Stepwise edits to a nanobody against a DUF4406 domain-containing protein

The target is a DUF4406 domain-containing protein: MKAMLSQPMGGKSDVEIVETRERAIAVLESKGYEVVNTLFTDEWYSSKSMAERGVVQVPLCFLAKSLENMSLCDAVYYCKGWEYARGCKIEHDAAVAYGLKIIYEEEN

The starting nanobody, numbered sequentially along its chain, is: QVQLQESGGGLVQPGSSLRLSCAASGFTFSNYEMAWVRQAPGKGPEWVSSISGDSKTIWYATSVKGRFSISRDNPSKTLYLQMNSLRPEDSAVYYCARIPLYPGPDSDYYRGQGTQVTVSS

Backbone model:
């Protein structure tokens, strides 16, 4: 079983992003999921590739990558605050529309 | 908090040189690929150049290759763009940009306020 995470990133520090990511991965692995995590190693989404392809809407280009990763997954894990994050809301709509399992971060 | 502050722009004649600087704070500068992006009035943004955290991977747009040189000084958290043989079509606002480590549809694509470069006789 494979899962990806959906985490708010707007206005977040590197430390916050990493900590939120590590916490989400630990939860997913404890539930038996393999976490899909390929974003920074994919040359197609490098600055060089984006520039050569004429990408001007960088976060939207990253949405394309996110949806591609979702296509590999059985579930999506939504971190706290996802309801207020543009990208997370779009990912949530996609997961609902295509029938993926949805897991919400529980705070306790 | 992430802050990027560009400087070094100005009004110059064709064939002149300028050196742009970008002072970075609020993040581990050496971990991030950095870029220069420019935008002329009425046009979309254009990527100019990028440089990896360790300076080993550098990329230039075809329109500036051979004339522009990107560099960085990690101890001082500063990104540079040396612009030689400037042309009128290089006139734009130049932005320093931090490439996200964790790209996602919600990632912040940080740019500074920009510095104006105007090449005119």
């Amino acid at each position: 079983m494979k899962a990806m995470l959906s985490q708010p990133m707007g206005g977040k520090s590197d430390v916050e992003i990493v900590e939120t990511r590590e916490r989400a991965i630990a939860v997913l692995e404890s539930k038996g999921y393999e976490v899909v995590n390929t974003l920074f190693t994919d040359e197609w989404y490098s600055s060089k590739s984006m520039a050569e392809r004429g990408v001007v809407q960088v976060p939207l280009c990253f949405l394309a990558k996110s949806l591609e990763n979702m296509s590999l997954c059985d579930a999506v894990y939504y971190c706290k605050g996802w309801e207020y994050a543009r990208g997370c809301k779009i990912e949530h709509d996609a997961a609902v529309a295509y029938g993926l399992k949805i897991i919400y971060e529980e705070e306790n | 908090q992430v802050q990027l502050q560009e400087s070094g722009g100005g009004l110059v004649q064709p064939g002149s040189s300028l050196r742009l600087s970008c002072a970075a704070s609020g993040f581990t500068f050496s971990n991030y690929e950095m870029a220069w992006v420019r935008q002329a009035p009425g046009k979309g943004p254009e990527w100019v150049s990028s440089i990896s955290g360790d300076s080993k991977t550098i990329w230039y747009a075809t329109s500036v290759k051979g004339r522009f040189s990107i560099s960085r000084d990690n101890p001082s958290k500063t990104l540079y763009l040396q612009m030689n043989s400037l042309r009128p079509e290089d006139s734009a606002v130049y932005y320093c940009a931090r490439i996200p480590l964790y790209p996602g549809p919600d990632s912040d694509y940080y740019r500074g306020q920009g510095t104006q470069v105007t090449v005119s006789s």

All structures and changes in binding described here are computed predictions, not laboratory measurements.

Step 1. The binder receives asparagine in place of Glu33, a CDR1 residue that hydrogen-bonds to target Ser47. For this variant, the predicted strength of binding shrinks sharply, and the starting design remains the incumbent. No reliable bound arrangement emerges. The shorter, neutral side chain may be unable to maintain the bond to the serine.

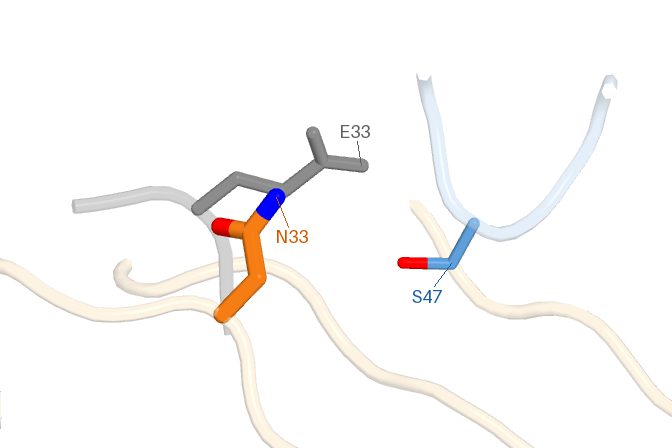
Asparagine in place of Glu33 beside target Ser47, with the old side chain gray, the new one orange and the target residue blue. Throughout, dashed lines are the polar contacts of just the one model drawn; the text follows the consensus of the predictions, so the two can differ.

Step 2. The edit is alanine in place of Pro105, which rests against target Phe62 and Leu63 from within CDR3. The edited binder is predicted to hold the target more tightly and becomes the incumbent. Ala105 touches target Leu63, Gly87 and Glu91, and its backbone hydrogen-bonds to that glutamate. Elsewhere, binder Thr28 gains bonds to target Asp14, while binder Asp106 loses those to target Gly10 and Arg86. Removing the proline ring frees a backbone NH and relaxes the loop, which plausibly explains the gain.

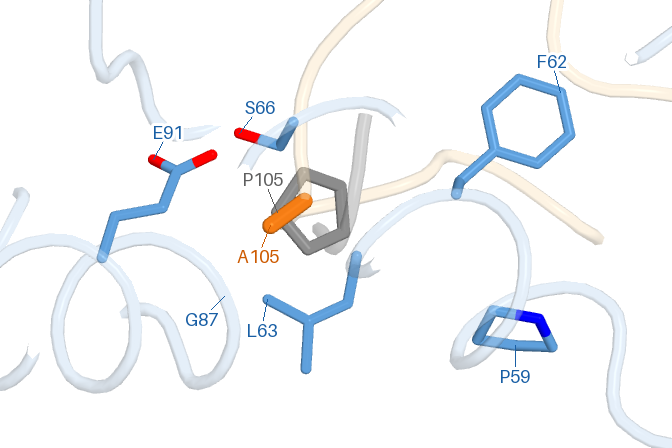
Alanine in place of Pro105, with target Phe62, Leu63, Gly87 and Glu91.

Step 3. CDR3 takes proline in place of Gly104, which only grazes target Met9, Phe62, Ser66 and Glu91. Modelling places the variant far below the incumbent and cannot settle on how it docks. The loop may need a backbone conformation open to glycine, or may lack room for a ring here.

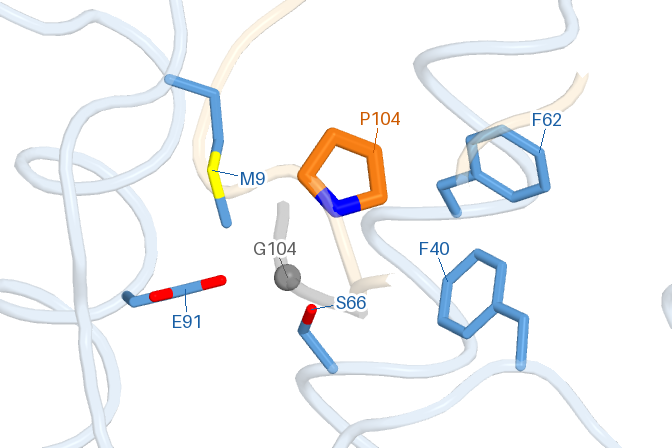
Proline in place of Gly104, with target Met9, Phe62, Ser66 and Glu91.

Step 4. Lysine is tried in place of Tyr102, a CDR3 residue lying against Ile17 and Val18 on a target helix. Predicted binding weakens, and the incumbent stands. Lys102 merely brushes target Met9, and binder Ile99 loses contact with target Ser47. A charged, flexible side chain probably makes a poor cover for this nonpolar patch.

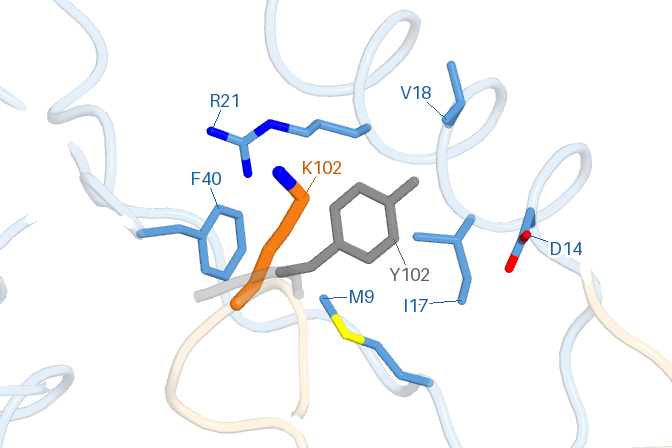
Lysine in place of Tyr102, with target Met9, Ile17 and Val18.

Step 5. Valine goes in place of Tyr102, again removing the ring that meets target Ile17 and Val18. This binder is expected to hold the target more loosely than the incumbent and is set aside. Val102 contacts target Met9 and Ile17, while binder Asp106 loses its packing against target Pro8. Valine is suitably nonpolar but may be too short to replace the ring.

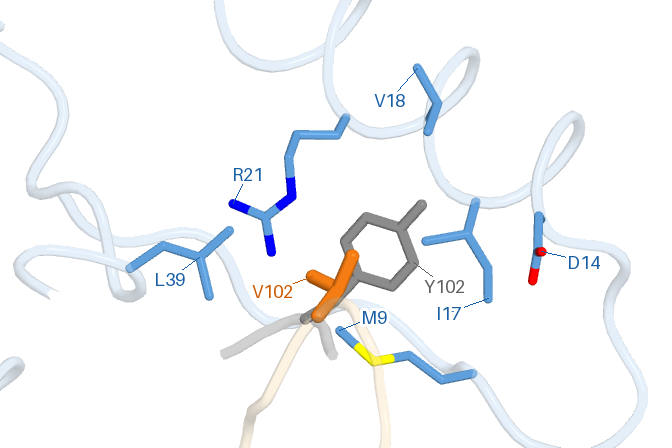
Valine in place of Tyr102, with target Met9, Ile17 and Val18.

Step 6. Leucine goes in place of Tyr102, at the same contact with target Ile17 and Val18. The prediction puts it far above the incumbent, and Leu102 is carried forward with Ala105. The leucine nestles against target Asp14, Ile17 and Leu39. Binder Pro103 gains a backbone-to-backbone hydrogen bond with target Phe40 and contacts with target Thr41 and Phe62, although binder Thr28 lets go of target Asp14. Longer than valine and less bulky than tyrosine, leucine seems to let CDR3 settle against the target loop bearing Phe40.

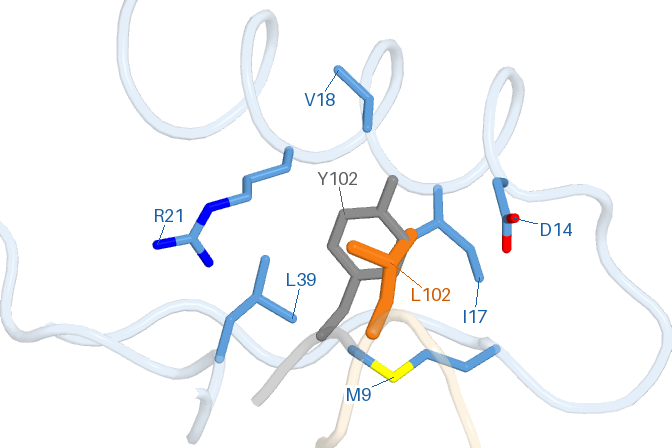
Leucine in place of Tyr102, with target Asp14, Ile17 and Leu39.

Step 7. The edit is glutamate in place of Ser107, a CDR3 residue that touches target Phe62 and bonds through its backbone to target Arg86. The computed strength of binding falls steeply, so serine stays. The binder shifts on the target, with Glu107 lying against target Arg86 and the bond between binder Pro103 and target Phe40 gone. Despite the opposite charges, no salt bridge appears, and the longer side chain probably displaces the loop.

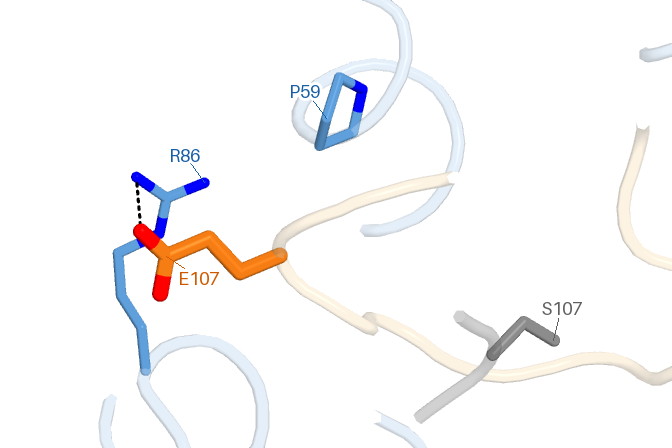
Glutamate in place of Ser107, with target Pro59 and Arg86 and the old binder laid onto the new pose.

Step 8. Two edits come together: threonine in place of Ser50 and leucine in place of Asp106. Binder Ser50, in CDR2, hydrogen-bonds to target Ser47, while the incumbent's Asp106, in CDR3, bonds to the backbone of target Met9, Gly10, Arg86 and Gly87. The variant is predicted to bind far more loosely and is dropped. It yields no dependable complex. Leucine's side chain cannot accept hydrogen bonds, which is a likely cause, but the effects of the two edits cannot be separated.

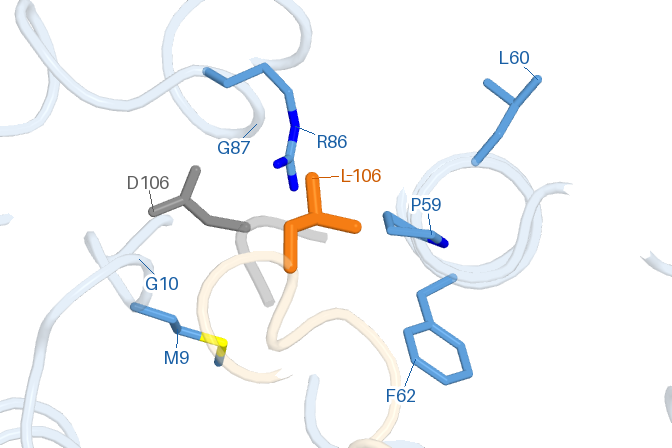
Leucine in place of Asp106, with the variant laid onto the earlier design's pose near target Met9, Gly10, Arg86 and Gly87.

Step 9. The binder takes phenylalanine in place of Leu102, which contacts target Asp14, Ile17 and Leu39. Modelling ranks it below the incumbent, and leucine is kept. Phe102 lies against target Met9, Ile17, Val18 and Arg21, and binder Pro103 loses its backbone bond to target Phe40. Like tyrosine, this ring appears to favor the helix surface at the expense of the fit against the neighboring target loop.

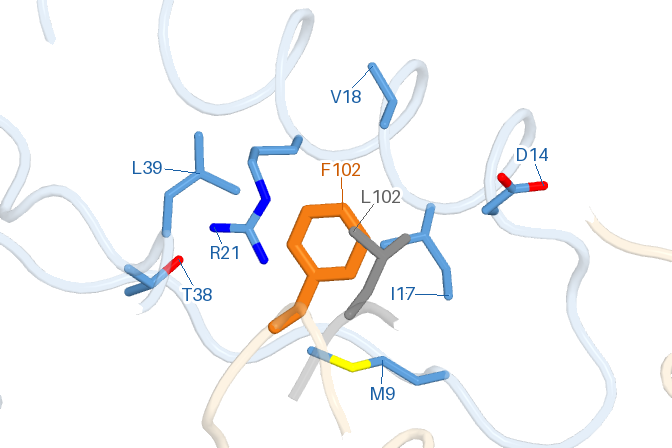
Phenylalanine in place of Leu102, with target Met9, Ile17, Val18, Arg21 and Leu39.

Step 10. CDR3 receives tyrosine in place of Ser107 and lysine in place of Tyr109. The old serine meets target Phe62 and Arg86, and the old tyrosine covers target Val58 and Pro59. Predicted binding strength drops greatly, and neither edit is retained. The variant cannot be placed on the target with any certainty. Crowding at binder position 107, a charge facing nonpolar residues at 109, or both could be responsible.

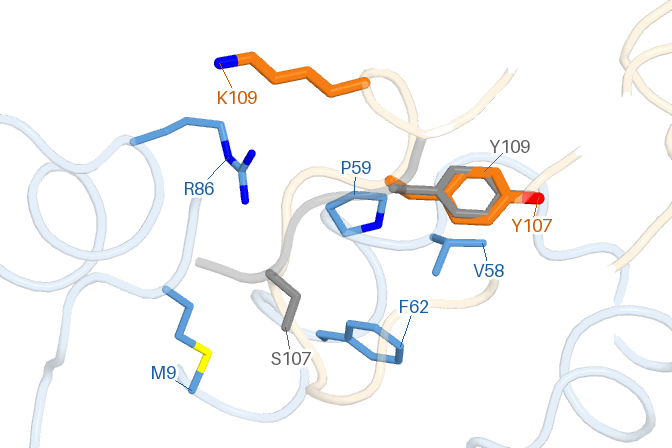
Tyrosine in place of Ser107 and lysine in place of Tyr109, laid onto the earlier design's pose near target Val58, Pro59, Phe62 and Arg86.

Step 11. Glutamate goes in place of Asp106, the binder residue bridging the target backbone at Met9–Gly10 and Arg86–Gly87. This binder is expected to attach much more loosely, so aspartate remains. Glu106 keeps the bonds to target Arg86 and Gly87 but not those to Met9 and Gly10, and binder Leu102 leaves target Asp14 and Ile17. Since the charge is unchanged, the extra methylene probably spoils the spacing needed to engage both segments.

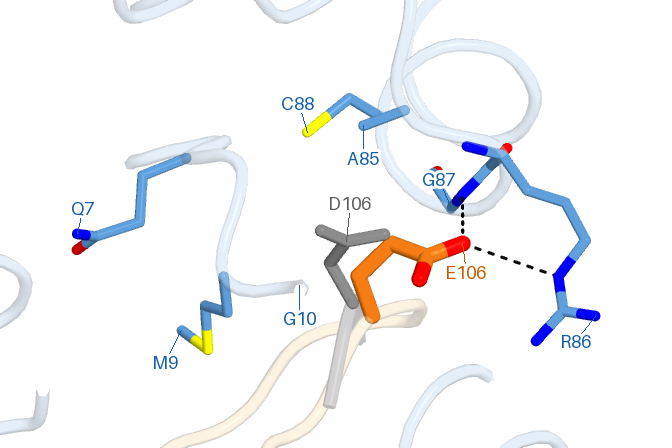
Glutamate in place of Asp106, with target Met9, Gly10, Arg86 and Gly87.

Step 12. Arginine is tried in place of Ser107, at the binder's contact with target Phe62 and Arg86. The prediction sets it far below the incumbent, with no trustworthy docking. Repulsion from target Arg86 may contribute, but glutamate also fares badly here, so excess size is the simpler inference.

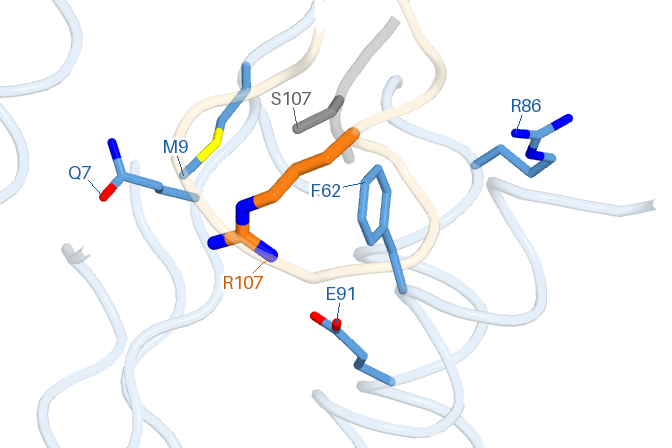
Arginine in place of Ser107, with target Phe62, Arg86 and Glu91.

Step 13. The edit is tryptophan in place of Ala105, which in the incumbent touches target Leu63 and Glu91 and bonds through its backbone to target Arg86. Modelled binding weakens drastically, and alanine is kept. No well-defined complex results. The indole is probably too large for a space that accommodates alanine or proline.

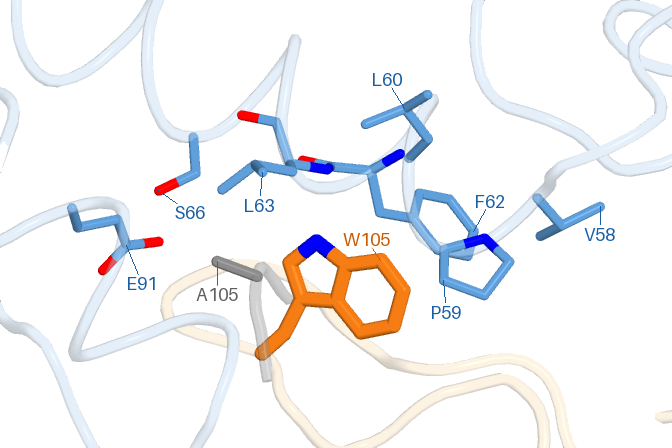
Tryptophan in place of Ala105, with target Phe62, Leu63, Ser66 and Glu91.

Step 14. CDR1 takes glutamine in place of Glu33, the hydrogen-bond partner of target Ser47. The variant is predicted to bind far more loosely and is discarded. As with asparagine, its position on the target is unresolved. Glutamine nearly matches glutamate in shape, which suggests that the carboxylate itself matters and that reach alone is insufficient.

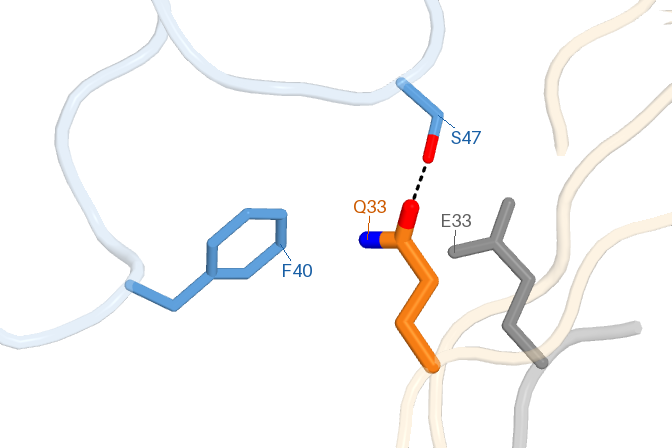
Glutamine in place of Glu33, with target Phe40 and Ser47.

Step 15. CDR3 receives phenylalanine in place of Ile99, which has no consistent target contact, and isoleucine in place of Tyr109, which covers target Val58 and Pro59. Modelling places the pair above the incumbent, and both edits are carried forward. Phe99 reaches target Ser46, Ser47, Met50 and Phe62, while Ile109 keeps the tyrosine's partners. Binder Asp108 gains a salt bridge with target Arg86, and binder Tyr110 a hydrogen bond to the backbone of target Gly11. The new ring plausibly fills unused space, although neither edit is tested alone.

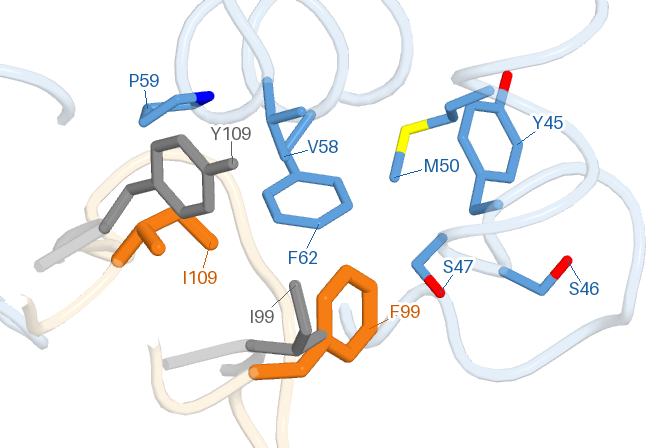
Phenylalanine in place of Ile99 and isoleucine in place of Tyr109, with target Ser46, Ser47, Met50, Val58, Pro59 and Phe62.

Step 16. The edits, both in CDR3, are phenylalanine in place of Pro103 and glutamate in place of Asp108. The proline touches target Phe40 and Phe62 and shares a backbone bond with the former, while the aspartate pairs with target Arg86. Predicted binding strength declines sharply, and the incumbent stands. Phe103 meets the same two residues without the backbone bond, and Glu108 only skims target Gly10, forming no salt bridge. Binder Asp106 also loses its backbone-to-backbone bond with that glycine. Either enlargement could be pushing the loop out of position.

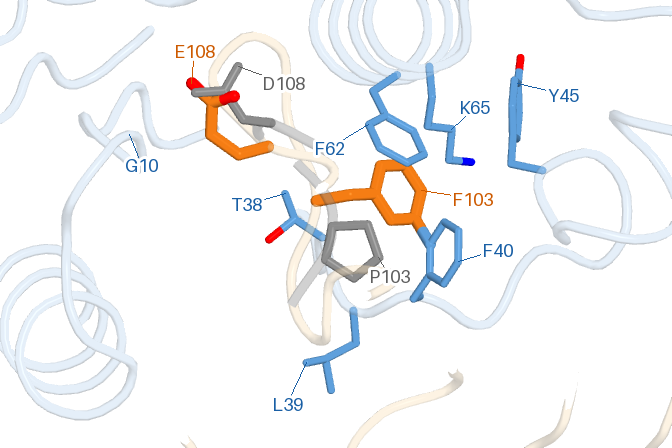
Phenylalanine in place of Pro103 and glutamate in place of Asp108, with target Gly10, Phe40 and Phe62.

Step 17. CDR3 takes leucine in place of Tyr110, which hydrogen-bonds to the backbone of target Gly11. The variant is predicted to bind about as well as the incumbent, which is retained. Leu110 makes no lasting contact with the target, so the tyrosine's bond appears to contribute little.

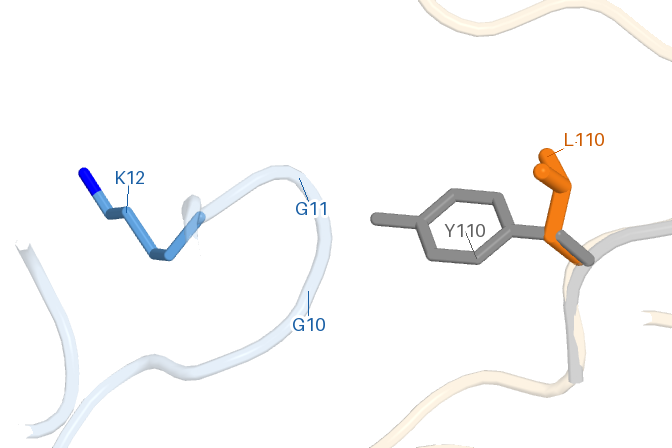
Leucine in place of Tyr110, with target Gly10, Gly11 and Lys12.

The best design overall comes from step 15 and carries Phe99, Leu102, Ala105 and Ile109. Its interface is confidently modelled, and its predicted binding is far better than that of the starting nanobody. Its sequence is: QVQLQESGGGLVQPGSSLRLSCAASGFTFSNYEMAWVRQAPGKGPEWVSSISGDSKTIWYATSVKGRFSISRDNPSKTLYLQMNSLRPEDSAVYYCARFPLLPGADSDIYRGQGTQVTVSS

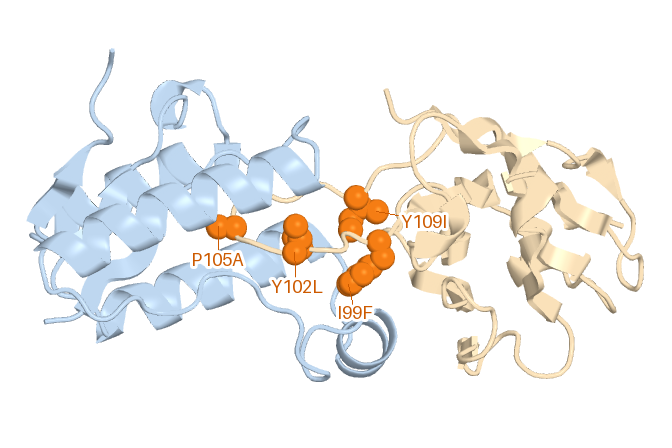
The whole final complex, with the target pale blue, the binder pale orange and the side chains that differ from the start as orange spheres.

Against this target, the predictions favor a closely fitted CDR3 that combines nonpolar packing with hydrogen bonds to the target backbone. Binder position 102 does best with leucine, which meets target Ile17 and Leu39 and seems to let binder Pro103 bond to target Phe40. The aromatic, shorter and charged alternatives tried all rank lower. Binder position 106 favors aspartate, bridging the target backbone at Met9–Gly10 and Arg86–Gly87, and even glutamate is a poor substitute. Around it the binder does best with small residues, namely Gly104, Ala105 and Ser107.

Hydrophobic side chains are favored as a pair at binder positions 99 and 109, with phenylalanine against target Met50 and Phe62 and isoleucine against target Val58 and Pro59. Outside CDR3, the predictions strongly favor keeping binder Glu33 opposite target Ser47, which binder Ser50 also engages. Binder Pro45, Trp47 and Trp59 add packing nearby but are untested, while binder Tyr110 appears replaceable. The changes to avoid are a neutral amide at binder position 33, proline at 104, bulk at 105 or 107, a longer acid at 106, and joint enlargement of 103 and 108.